# Side-chain edits in a nanobody against a ribonuclease P protein

The site on the ribonuclease P protein component of Vagococcus lutrae mixes exposed hydrophobic side chains with many lysines and arginines. A binder must cover the nonpolar surface while accommodating charges that are costly to remove from water. All structures and binding effects here come from computation and remain to be tested experimentally.

Target sequence: MKKKFRIKQEKEFREIMQLKNSFANRHLIIYIRHHNQYHHPRVGLSVGKKLGNAVKRNQVKRYLRQAMQGVFAELPPDIDIILIARPQAANLSYYEMEKNLHHVLRLADIWKDKQ

Starting nanobody: QVQLQESGGGLVQAGGSLRLSCAASGNTSGIHDMGWYRQAPGKERELVASIISPGIIFYADSVKGRFTISRDNAKNTVYLQMNSLKPEDTAVYYCAAEAVVLTSDGRARYDPQRYWGQGTQVTVSS

In silico complex, binder last:
Amino acid sequence: MKKKFRIKQEKEFREIMQLKNSFANRHLIIYIRHHNQYHHPRVGLSVGKKLGNAVKRNQVKRYLRQAMQGVFAELPPDIDIILIARPQAANLSYYEMEKNLHHVLRLADIWKDKQ
Amino acid sequence: QVQLQESGGGLVQAGGSLRLSCAASGNTSGIHDMGWYRQAPGKERELVASIISPGIIFYADSVKGRFTISRDNAKNTVYLQMNSLKPEDTAVYYCAAEAVVLTSDGRARYDPQRYWGQGTQVTVSS
């Protein structure tokens, strides 16, 4: 994912999260801000230490980045998303991770399955 | 930062019902998951039911169809209606909440933090 599409700054995470526009399932939590000034989707990602060791956390990050890249073109063009992996996501396969990402995005009504 | 207070436990005969309540206070804005765990003597704490956002509810197989979890977001309170109670439901029931905590270390990392209540005893006599 290109650097311009990433949210990395604590200030931005805090601002987005303070809006309290959040959705979750058993494995993932997202926070959303609509109408960003960048006019393209932006994604911040967090995988905490409670999920596992550095190797496991990096695997989960890779899975989530790849899954998010797969839906990126179909997201609202002005949306900010903070994506947080819950510890229960540690042992998901890529397919399960992708399905959980799709599910939480559908809960938020910002993505629809292509059939 | 999040405090949880359970109520509603007690002694009941098999086949009876109890309703547990858990009120959250403190910094509740980050809570995404509230629910109930239980721990019988000599056993590990197990998930009973959780409610994640308005539309996602999980039940352990052992309680499905008998227990109902609900949440009053205005009061930051979760309820567990326990019907058709069995002696094997005897345990200490703990309210749990999961909230995302902003770290202050200059990196935008958020680790979900789990909070526990003190527990309330449920005893089901045969």

Numbering runs sequentially along each chain, without an antibody scheme. Initially, binder D33 and E98 form salt bridges with target R86, CDR2 lies near target R26, and CDR3 reaches from target F13 and M17 to K49 and K50. Each variant is compared with the parent sequence, the best design up to that point.

## G30L and D111F

G30L in CDR1 with D111F in CDR3 weakens predicted binding. In the parent sequence, binder G30 grazes target Y31, and binder D111 hydrogen-bonds to the backbone of target K49. Phenylalanine cannot make that bond, but the variant has no reliable modelled placement, and either edit could be responsible.

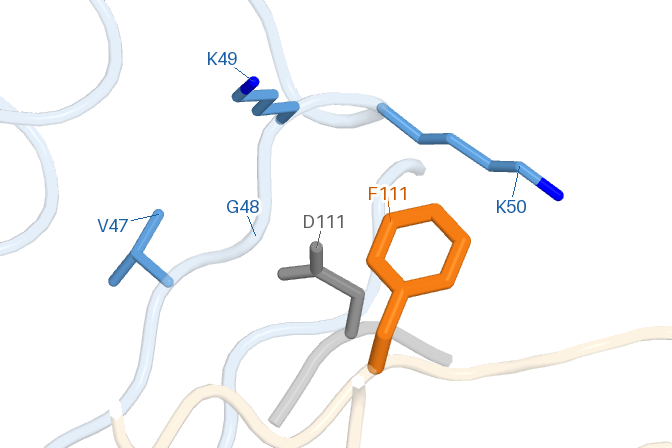
D111F beside target V47, G48, K49 and K50, with the old side chain gray, the new one orange and target residues blue. Throughout, dashed lines are the polar contacts of just the one model drawn; a bond that most other predictions lack is treated as absent in the text.

## V100I and R109W

With V100I and R109W in CDR3, predicted binding is essentially unchanged. Binder residue 100 trades target M17 for I29 while keeping I84. Binder W109 meets target V47 and removes a positive charge near target K49. These plausible changes bring no net benefit, so the parent sequence stays.

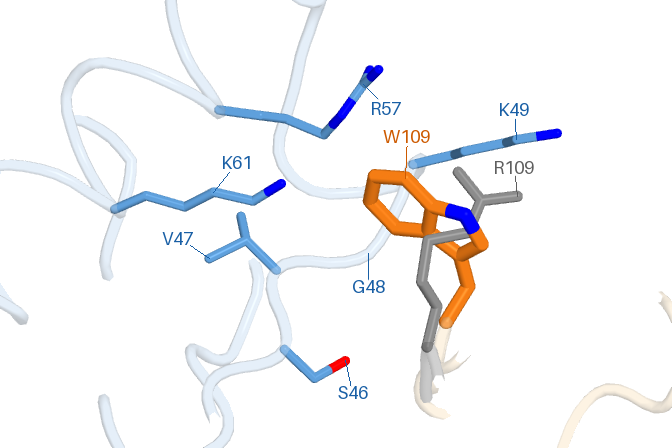
R109W with target S46, V47, G48, K49, R57 and K61.

## I56D

Predicted binding is stronger with I56D in CDR2. Binder I56 rests against target L107, whereas D56 forms a salt bridge with target R26. The charge pair probably outweighs the lost hydrophobic contact, and the edit is carried forward.

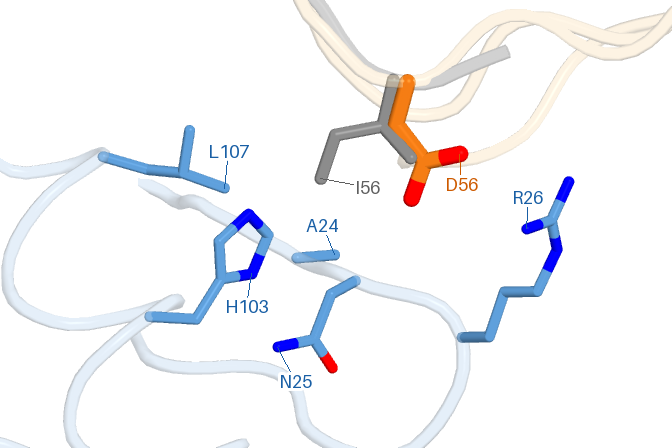
I56D with target A24, N25, R26, H103 and L107.

## F58K, A108S and Q113D

Together, F58K in CDR2 and A108S and Q113D in CDR3 strengthen predicted binding. Binder D113 turns a marginal contact with target K50 into a salt bridge. Less favorably, binder K58 brings like charge near target R26, and binder S108 loses alanine's contacts with target F13 and S46. The nanobody also shifts, bringing its S29 against target M17 and Y31. The salt bridge may contribute, but no edit is isolated; all three are kept.

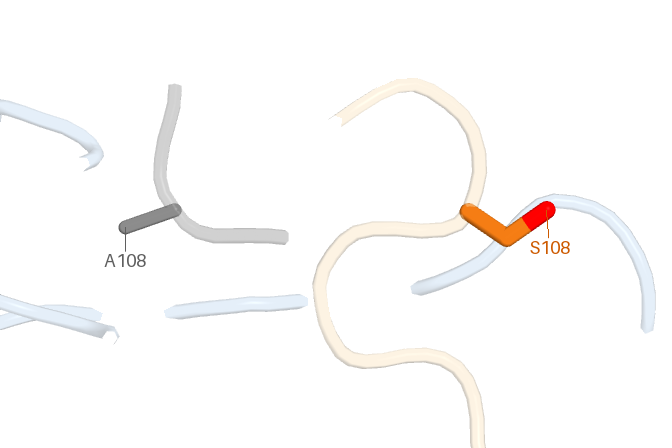
A108S, with the old binder laid onto the new pose and no target residue near enough to draw.

## T28I, D33M and D56T

Combining T28I and D33M in CDR1 with D56T makes predicted binding far weaker. Binder T28 only brushes target K20, but binder D33 and D56 pair with target R86 and R26, respectively. Removing both acids is a likely cause, although the variant cannot be placed with confidence.

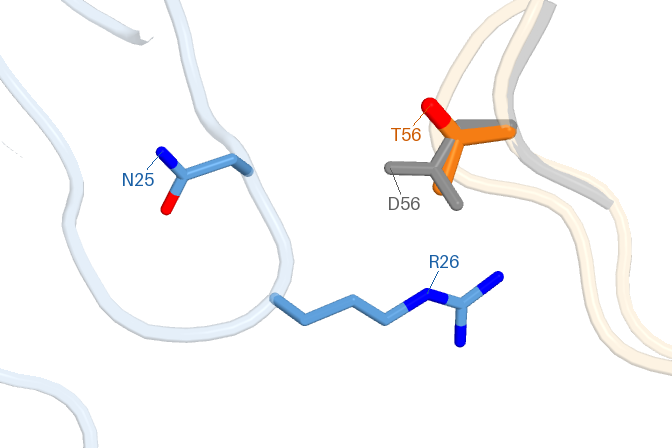
D56T near target N25 and R26, with the variant laid onto the earlier design's pose.

## L102R

The CDR3 edit L102R alone gives far weaker predicted binding. Binder L102 lies against target R14, M17 and Q18. Arginine presumably disrupts this packing and repels target R14, though the variant's placement is too uncertain to confirm this.

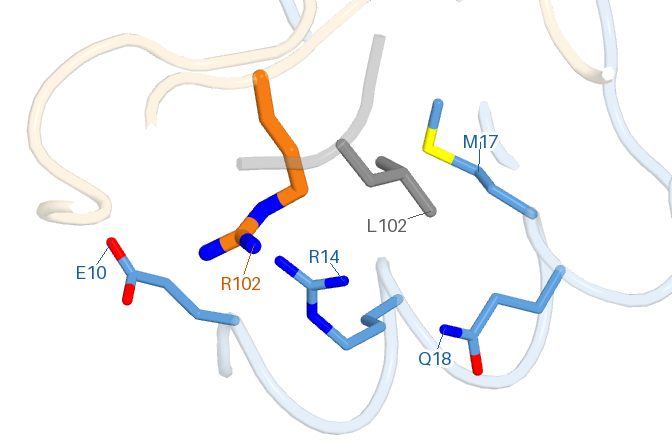
L102R near target E10, R14, M17 and Q18, with the variant laid onto the earlier design's pose.

## S29I and I52L

Predicted binding weakens with S29I in CDR1 and I52L in CDR2. Binder I29 keeps a backbone hydrogen bond to target Y31 but loses the one made by serine's hydroxyl. Binder L52 retains target N25 and R26 but loses A24. Either the missing hydroxyl or the altered branching could matter.

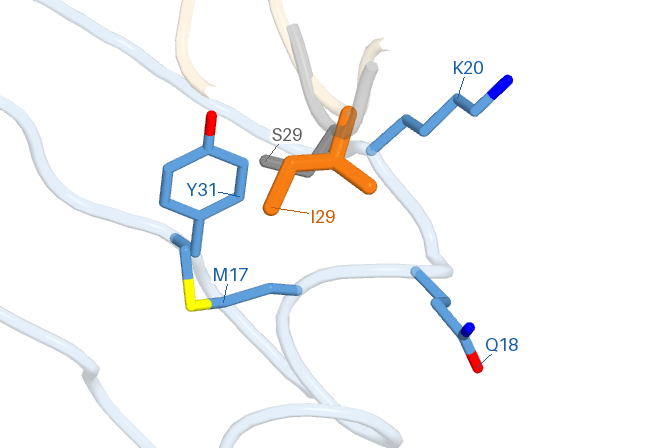
S29I with target M17, Q18, K20 and Y31.

## D56E and P112V

A variant pairing D56E with the CDR3 edit P112V has weaker predicted binding. Binder E56 abandons target R26 for N25 and H103, suggesting that charge is insufficient without a suitable length. Binder residue 112 moves from target I29 and I84 to R86 and P87, and its contribution cannot be separated here.

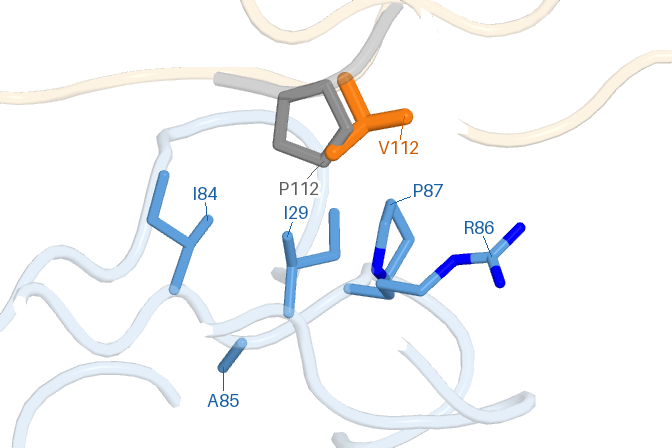
P112V with target I29, I84, A85, R86 and P87.

## D33G and L102M

D33G with L102M leaves predicted binding far weaker. Glycine removes the salt bridge to target R86, while methionine preserves contact with target R14 and M17 but loses Q18. The missing charge pair seems the larger change, although binder S29 also loses contacts with target M17 and Y31.

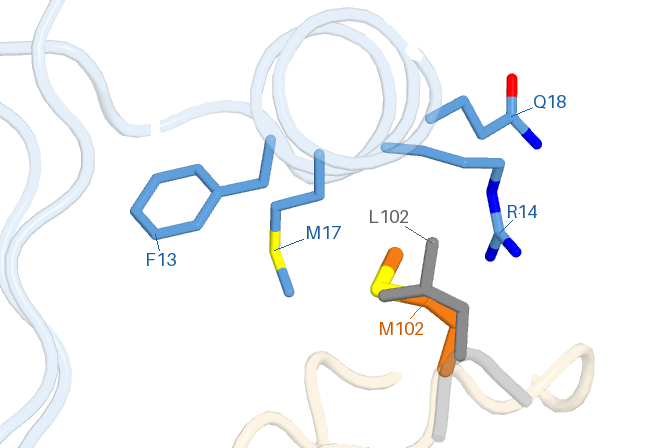
L102M with target F13, R14, M17 and Q18.

## D33E and P112V

Predicted binding becomes stronger when D33E accompanies P112V. Binder D33 pairs only with target R86, whereas the longer E33 bridges both R26 and R86. Binder V112 again leaves target I29 and I84 and contacts P87. Because P112V also occurs in a weaker variant, glutamate's reach is the likelier explanation, though neither edit is tested alone. Both enter the parent sequence.

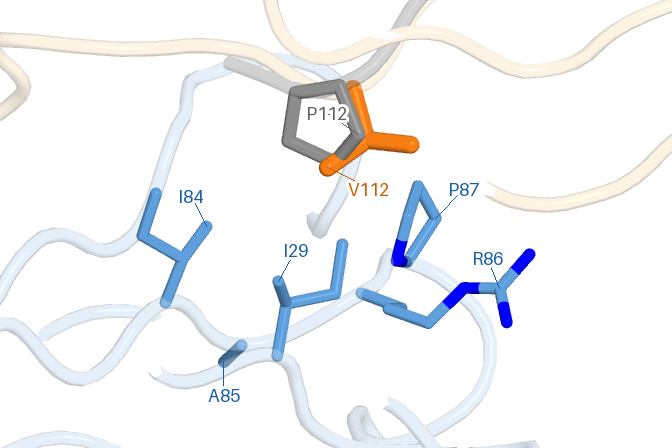
P112V beside target I29, I84, A85, R86 and P87.

## D56P

On its own, D56P makes predicted binding far weaker. Binder D56 holds target R26 through a salt bridge and a backbone hydrogen bond, while proline merely skims target A24. Binder E33 and S50 also lose their bonds to target R26, suggesting that the aspartate helps organize a polar network.

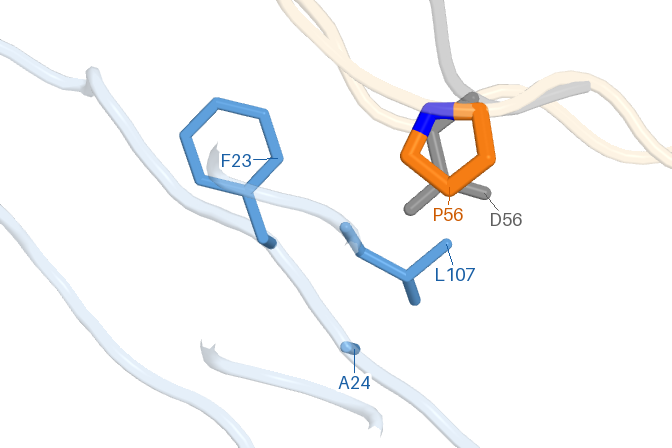
D56P near target F23, A24 and L107, with the old binder laid onto the new pose.

## D56G, R107D and D111Y

Far weaker predicted binding follows D56G combined with R107D and D111Y in CDR3. Binder G56 loses target R26, and binder Y111 stays against target G48 and K50 without aspartate's hydrogen bond to the K49 backbone. Binder D107 gains a salt bridge with target K61, which apparently cannot offset these losses.

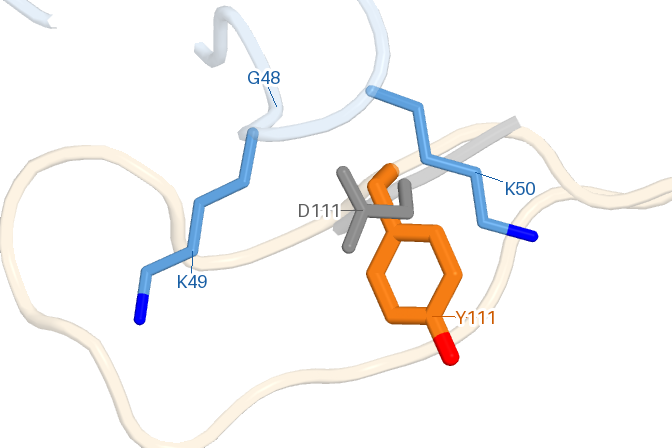
D111Y with target G48, K49 and K50.

## G30N, T103G and D105T

G30N with the CDR3 edits T103G and D105T yields stronger predicted binding. Binder N30 hydrogen-bonds to target Y31, which glycine hardly reaches. Binder residue 103 has no persistent contact before or after, and T105 gives up a salt bridge with target K49. The new hydrogen bond may help, but the contacts do not fully explain the gain. All three edits are retained.

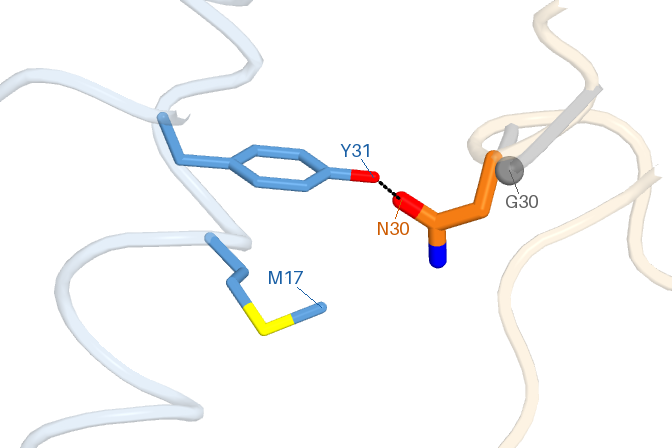
G30N with target M17 and Y31.

## S50Y

Predicted binding is weaker after S50Y in CDR2. Binder S50 hydrogen-bonds to target R26, whereas tyrosine simply leans against it, and binder D56 loses its bonds to that arginine. The bulky ring probably crowds the polar network.

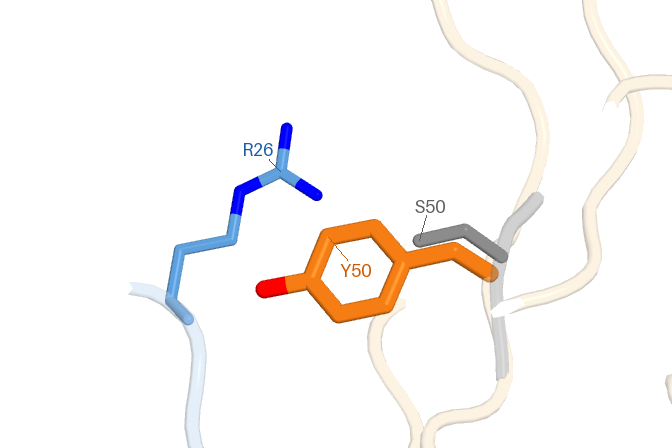
S50Y with target R26.

## I52F and I57T

The CDR2 edits I52F and I57T greatly weaken predicted binding. Binder F52 keeps target R26 but exchanges A24 and N25 for R86, while binder residue 57 remains peripheral. Binder E33, S50 and D56 each lose a bond to target R26. The aromatic ring may disturb this region, though its effect is not isolated.

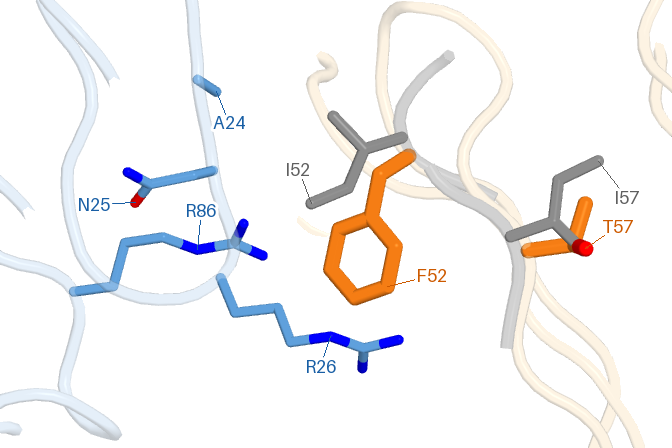
I52F and I57T with target A24, N25, R26 and R86.

## The resulting design

The best design carries G30N, D33E, I56D, F58K, T103G, D105T, A108S, P112V and Q113D. Its predicted binding is far stronger than that of the starting nanobody, and its interface is modelled with confidence.

Final sequence: QVQLQESGGGLVQAGGSLRLSCAASGNTSNIHEMGWYRQAPGKERELVASIISPGDIKYADSVKGRFTISRDNAKNTVYLQMNSLKPEDTAVYYCAAEAVVLGSTGRSRYDVDRYWGQGTQVTVSS

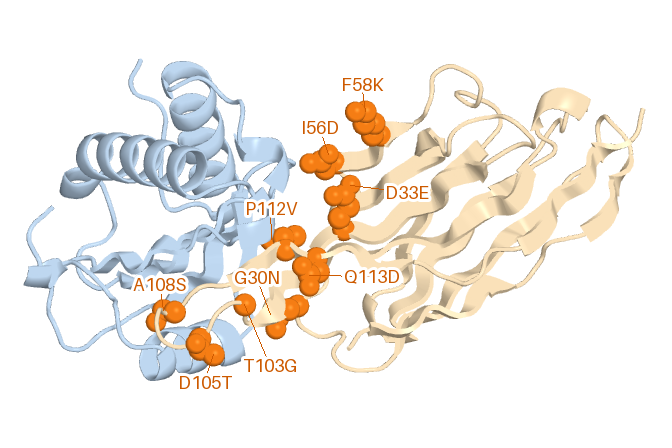
The whole final complex, with the target pale blue, the binder pale orange and side chains that differ from the start as orange spheres.

## What this target wants from a binder

The predictions favor precisely placed acids around target R26 and R86: glutamate at binder position 33 and aspartate at 56, alongside the unedited E98. A small polar side chain at binder position 50 and isoleucine at 52 suit this network. Position 56 has the clearest support, from single edits.

In the favored CDR3, binder D111 bonds to the backbone of target K49 and K50, and binder D113 pairs with target K50. Binder V100, Y110 and V112 cover nonpolar surface at target I84, F13, M17 and P87. In CDR1, binder N30 and H32 hydrogen-bond to target Y31. These assignments rest on combined edits or modelled contacts alone.

The predictions disfavor proline at binder position 56, tyrosine at 50 and arginine in place of L102. With less certainty, they also argue against removing the acids at binder positions 33 and 111, lengthening the acid at 56, or placing an aromatic ring at 52.